A minibinder for bacterioferritin-associated ferredoxin

Bacterioferritin-associated ferredoxin is a small bacterial iron-sulfur protein that helps release stored iron.

Target sequence: MLVCHCKRVCDRTIRQCVLEGARSVDQVGAACRAGTGCGGCRPLVEALIELEVRRRESGAGPTPSDDYVAHI

The site combined the target's N-terminal loop, a helical face bearing nonpolar P43, L44, A47, L48 and L51 beside charged E46, E50, R54 and R55, and a C-terminal stretch including Y68 and V69. The binder was a helical protein of 81 residues.

Starting sequence: DNVNEAELSPDEREFLSMLRLAMEIIVFFRETRPSSSKTRAVARRMRRMIIREMRTKPLSPVLRRMGRRVLRELTLMIRNQ

The two are predicted to dock like this:
Amino acid sequence: MLVCHCKRVCDRTIRQCVLEGARSVDQVGAACRAGTGCGGCRPLVEALIELEVRRRESGAGPTPSDDYVAHI
Amino acid sequence: DNVNEAELSPDEREFLSMLRLAMEIIVFFRETRPSSSKTRAVARRMRRMIIREMRTKPLSPVLRRMGRRVLRELTLMIRNQ
Repeated sequence: MLVCHCKRVCDRTIRQCVLEGARSVDQVGAACRAGTGCGGCRPLVEALIELEVRRRESGAGPTPSDDYVAHI
Repeated sequence: DNVNEAELSPDEREFLSMLRLAMEIIVFFRETRPSSSKTRAVARRMRRMIIREMRTKPLSPVLRRMGRRVLRELTLMIRNQ
């Protein structure tokens, strides 16, 4: 899913940056330019970074989001 | 159960991925309770993205119904600030 239209950055790219050590919006922006354009996507980019860091800390099990969306 | 992913068009697969991400963020924000400003900014951006897809892409009625439910959750999240 495209999360930054200005730089055409998707959520997968942001997750990859976090895998490689990025932990802040500024670090992700330096790596892939997400959030460096119009600025409107920076809060969403930050939320994705925090979510991915939490996933890494809690392990690699199945994500609840797939089951939850399929349930609704 | 309501969605067979093998039968989805590329547009429908992308939209479903968008809804999954939105719900994941909603659950995450219920737990972490970020600032009202951050909550509203993120929720409004996700709402705009979902609305644009529903307006511009050929989506099945099941996916449109799922989209409306996610939009309702995002709207409630904004209002509860």

All structures and effects on binding described here came from computational prediction, not laboratory measurement.

Relative to the starting design, which served as the current lead, L21->F/M66->F made an equivalent predicted binder. In binder helix 1, F21 kept target M1 and L48 and exchanged D11 for L44 and L51, while F66 in helix 3 lost target V69. Gains and losses may have cancelled, and the lead stood.

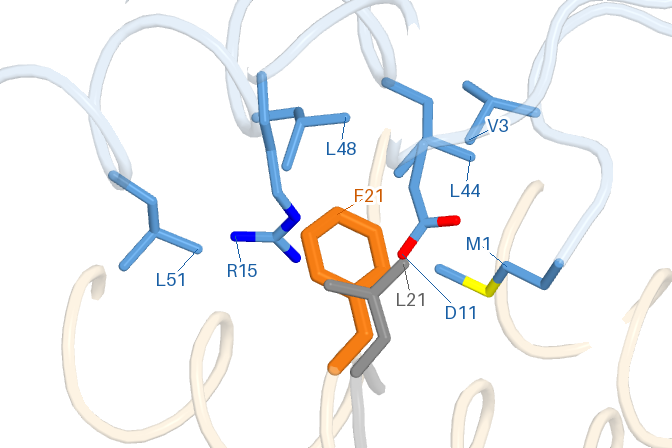
L21->F is shown near target M1, L44, L48 and L51, with the old side chain gray, the new one orange and target residues blue. In every panel, a dashed line is a polar contact in that particular model; the text follows the consensus of the predictions, so the two can differ.

The thing to know about M23->L/E24->D was that it left the predicted interaction essentially alone. Binder L23 held target Y68 but traded V69 for S65, and the shorter D24 preserved the salt bridge to target R55. Neither mutation was kept.

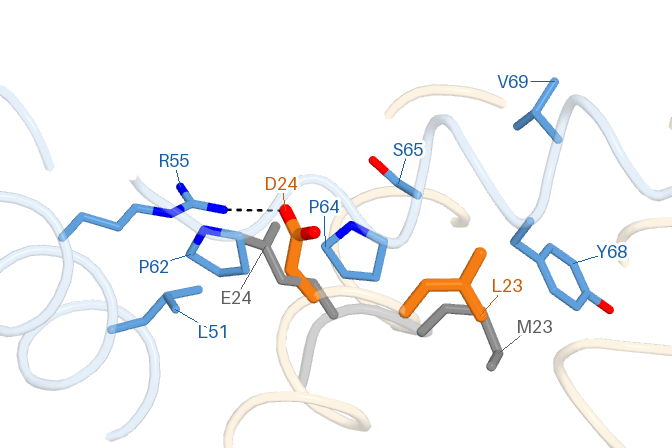
M23->L/E24->D is shown with target R55, S65, Y68 and V69.

Given E14->M/M18->Y, the binder was expected to bind no differently. Binder M14 gave up glutamate's hydrogen bond to the backbone of target M1, while Y18 still rested against that residue. The bond appeared dispensable, and the lead was unchanged.

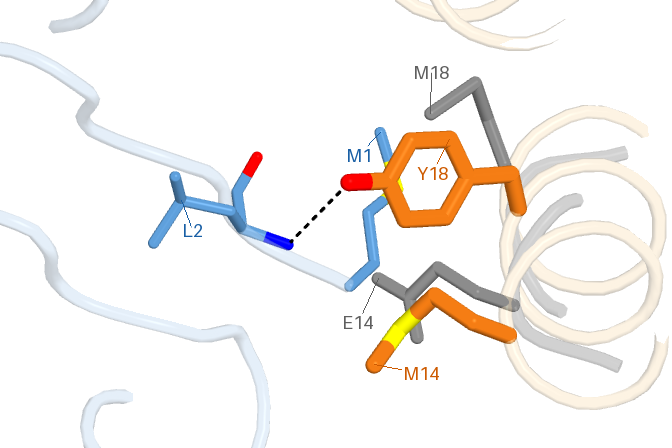
E14->M/M18->Y is shown with target M1 and L2.

Compared with the current lead, L21->A/V42->Y made a far poorer predicted binder and was discarded. Binder L21 had touched target M1, D11 and L48, and V42 in helix 2 had met target P43 and L44. Alanine may have left a cavity, or tyrosine may have crowded the helical face, but the candidate could not be placed reliably enough to tell.

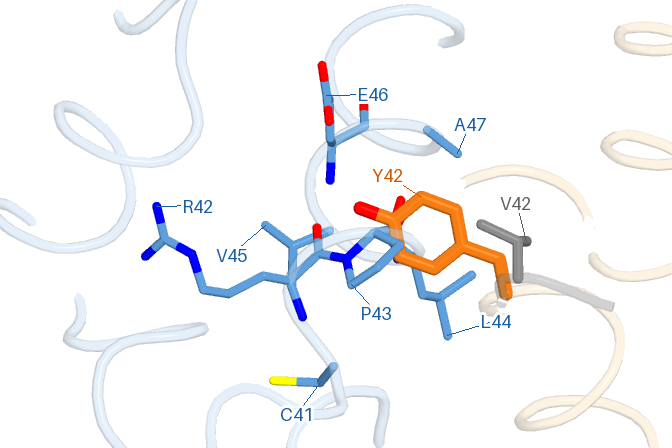
V42->Y is overlaid on the earlier design's pose, near target P43, L44 and A47.

The candidate V42->M/R45->W weakened the predicted interaction and was also dropped. In helix 2, binder R45 had hydrogen-bonded to the backbone of target V3 and lain along G40, C41 and L44. The bulkier pair may have fitted poorly, though the modelled binding mode was too uncertain to show it.

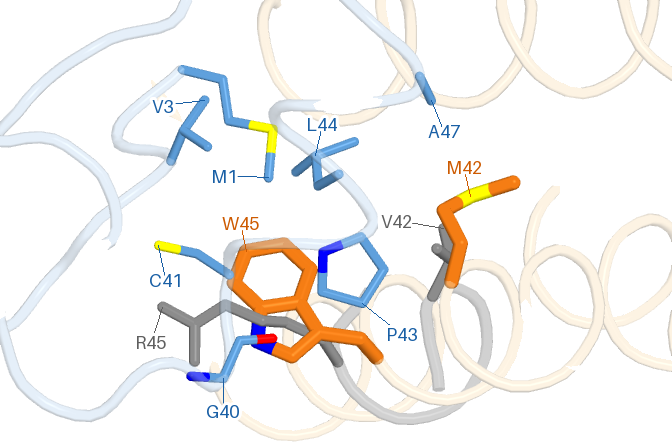
V42->M/R45->W is shown with target V3, G40, C41, P43 and L44.

With E14->R/A41->K, the binder was expected to bind much as before. Binder R14 no longer engaged target M1, and K41 touched target P43 just as alanine had. The added positive charges found no partners, and the lead stayed.

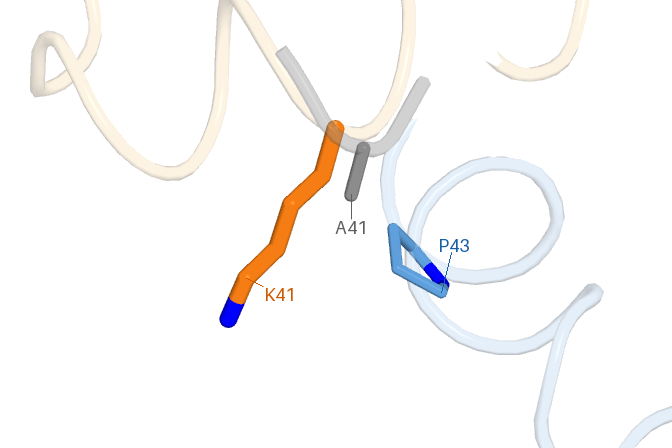
A41->K is shown beside target P43.

Against the current lead, E14->Q/F28->Y gave an equivalent predicted binder and was not kept. Binder Q14 only grazed target M1. Y28 covered target E50, L51 and R54 as phenylalanine had, its hydroxyl adding no evident contact.

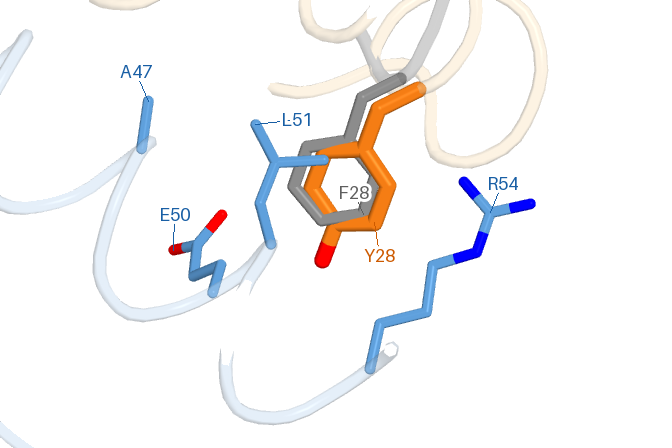
F28->Y is shown with target E50, L51 and R54.

The pair R45->Y/E73->R strengthened the predicted interaction and became the current lead. Binder Y45 preserved the hydrogen bond to the target V3 backbone and the contacts with G40, C41 and L44, perhaps supplying them from a more rigid side chain. Position 73 in helix 3 had no stable contact before or after, although binder M23 and M66 gained target I72 and binder I25 gained A47. Neither mutation could be credited alone.

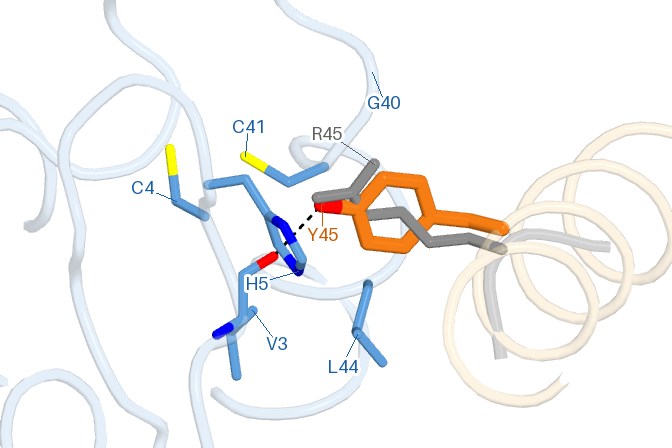
R45->Y is shown with target V3, G40, C41 and L44.

Given L21->F/Y45->W, the binder was expected to bind worse, so the lead was retained. Binder F21 added target L44, while W45 shifted onto target V3 and H5, keeping L44 but losing G40, C41 and the backbone hydrogen bond. Since F21 had been tolerated earlier, tryptophan was the likelier cause.

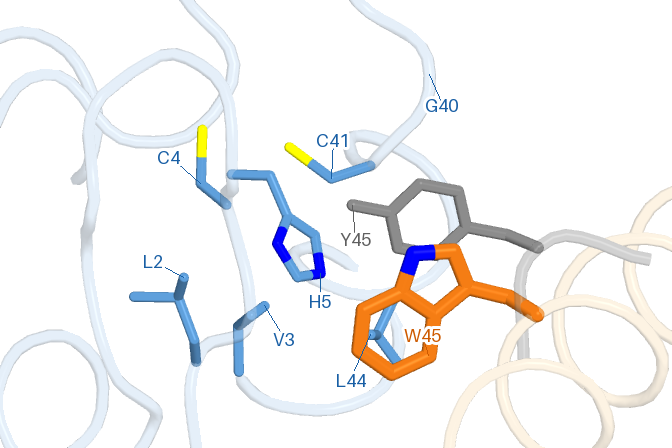
Y45->W is shown with target V3, H5, G40, C41 and L44.

Relative to the current lead, E24->K/F28->I made a poorer predicted binder and was set aside. Binder E24, here paired with target R15, gave way to a lysine that touched Y68 but sat near the like-charged R55. Binder I28 kept only target L51, losing E50 and R54. Both repulsion and reduced coverage plausibly contributed.

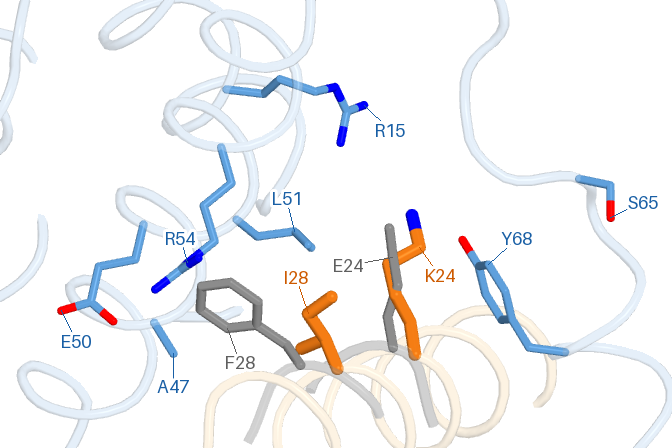
E24->K/F28->I is shown with target R15, E50, L51, R54, R55 and Y68.

The combination V27->A/F28->L left the predicted interaction about the same and was not adopted. Binder A27 lost target Y68, but L28 still spanned target E50, L51 and R54. Reach across this patch seemed to matter more than aromaticity.

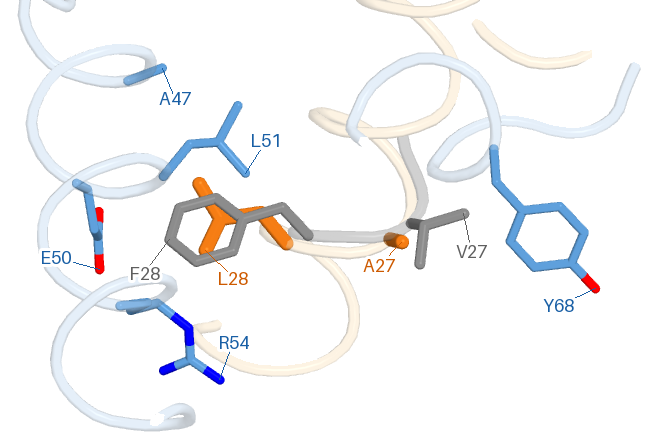
V27->A/F28->L is shown with target E50, L51, R54 and Y68.

With E14->D/K38->F, the binder was expected to bind better, and this candidate became the current lead. Binder D14 hydrogen-bonded to the backbone of target M1, which glutamate had scarcely reached in the preceding lead. In helix 2, F38 traded salt bridges with target E46 and E50 for packing against P43, E46 and A47, and binder V42 gained A47. Burying this largely nonpolar patch may have outweighed exposed ion pairs, though the mutations were not separated.

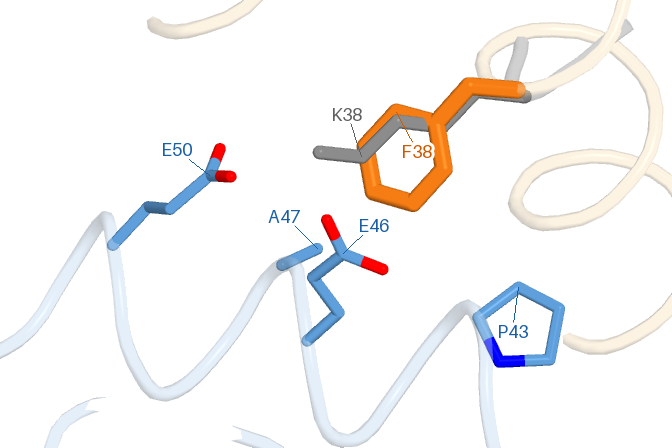
K38->F is shown with target P43, E46, A47 and E50.

Compared with the current lead, Y45->F/R52->I made a poorer predicted binder and was rejected. Lacking the hydroxyl, binder F45 kept its packing but lost the hydrogen bond to target V3. I52, also in helix 2, lost arginine's bond to target H5, and binder D14 lost its bond to M1. Weaker polar anchoring to the target's N-terminal loop was a plausible cause.

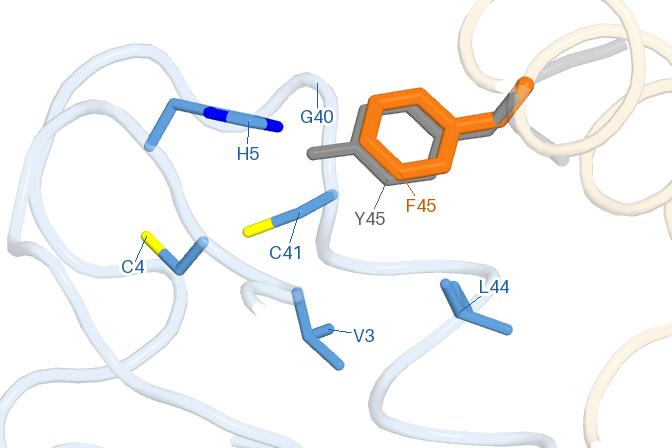
Y45->F is shown with target V3, H5, G40, C41 and L44.

The candidate E24->K/F29->H greatly weakened the predicted interaction and went no further. Binder K24 forfeited the salt bridge to target R55, the more polar H29 left target A47, and binder E31 lost its salt bridge to target R54. Helix 1 appeared to have lost both charged and nonpolar support.

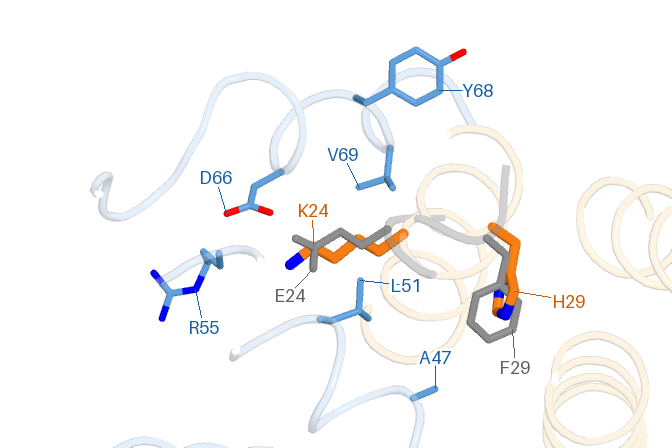
E24->K/F29->H is shown with target A47, L51 and R55.

Given E24->F/V70->I, the binder was expected to bind worse, and the lead stood. Binder F24 replaced the salt bridge to target R55 with packing on P62, T63 and P64, while I70 in helix 3 met target I72 more fully. The new packing apparently did not repay the lost charge pair.

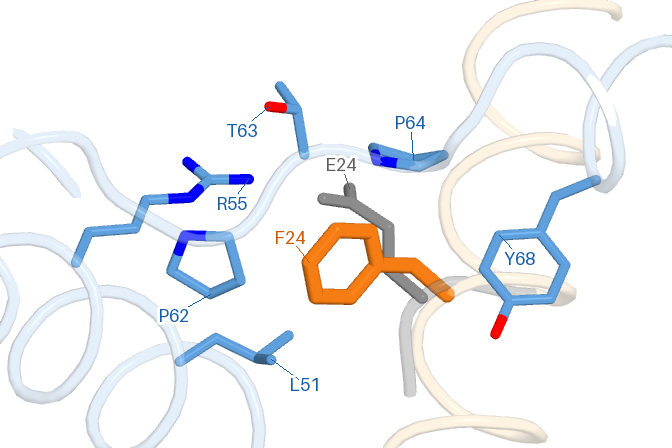
E24->F is shown with target R55, P62, T63 and P64.

Relative to the current lead, M18->L/E53->D made a better predicted binder and took its place. Binder L18 lay against target M1 as methionine had, position 53 in helix 2 remained without a lasting contact, and binder D14 lost its hydrogen bond to M1. The contacts did not explain the gain.

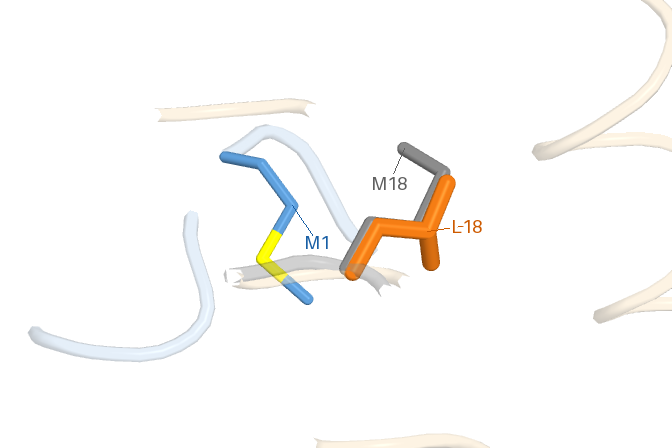
M18->L is shown beside target M1.

The pair D14->E/Y45->H weakened the predicted interaction and was not carried forward. Binder E14 still touched target M1. H45 kept tyrosine's contacts and even added a hydrogen bond to the target G40 backbone. The smaller, more polar ring may have suited the site less well, but the contacts showed no clear cause.

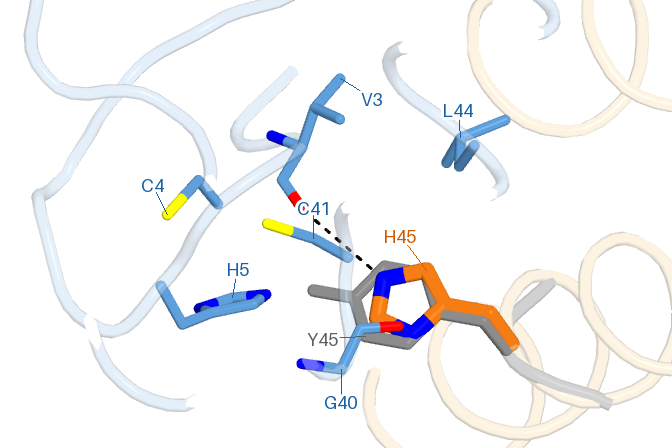
Y45->H is shown with target V3, G40, C41 and L44.

With R20->N/F38->M, the binder was expected to bind worse, leaving the lead in place. Binder N20 in helix 1 still met target V69, and M38 still met target P43, E46 and A47. However, binder V42 moved from target A47 to L44, and binder M66 lost I72. A flexible methionine may have seated helix 2 less well than the ring, although N20 could also have contributed.

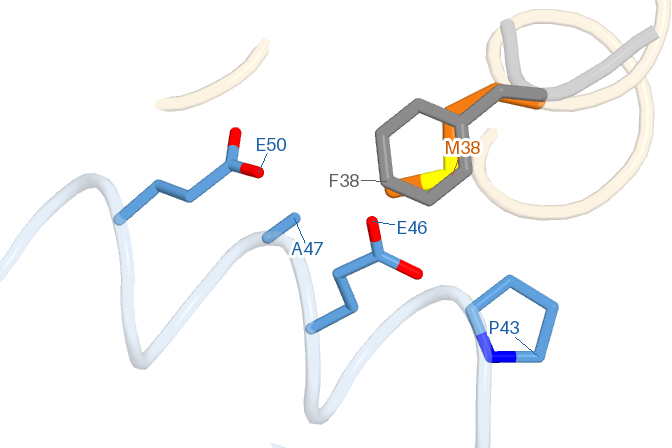
F38->M is shown with target P43, E46 and A47.

The best design overall carried E14->D/M18->L/K38->F/R45->Y/E53->D/E73->R. It was predicted to bind far better than the starting design, with a confidently modelled interface.

Final sequence: DNVNEAELSPDERDFLSLLRLAMEIIVFFRETRPSSSFTRAVARYMRRMIIRDMRTKPLSPVLRRMGRRVLRRLTLMIRNQ

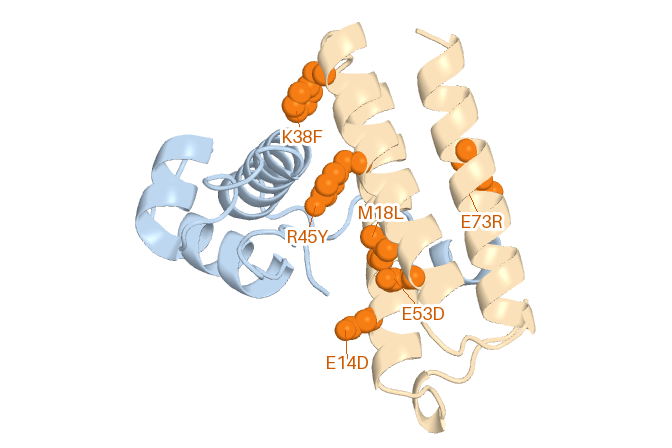
The final complex is shown with the target pale blue, the binder pale orange and side chains differing from the start as orange spheres.

The predictions favored nonpolar coverage of the target's helical face: phenylalanine at binder position 38 and a compact valine at 42 over target P43 and A47, with phenylalanine at 29 also on A47. Binder position 21 accepted leucine or phenylalanine against target M1 and L48, and 28 accepted phenylalanine, tyrosine or leucine across target E50, L51 and R54. At the target's N-terminal loop, they favored binder Y45, which combined packing with a backbone hydrogen bond, R52 beside target H5, and L18 on target M1. Binder position 14 was tolerant early on, though aspartate was retained. Binder L19, M23, M66, R69 and R73 held the target's C-terminal end.

The predictions also favored acidic side chains facing the target's arginines, at binder position 31 and at 24, although the latter's salt bridge was absent from the final model. Substitutions to avoid were lysine or phenylalanine at binder position 24, tryptophan, phenylalanine or histidine at 45, and larger residues at 42, with alanine at 21, isoleucine at 28, histidine at 29 and methionine at 38 also suspect. Every mutation was assessed alongside another, so these individual preferences remained inferences.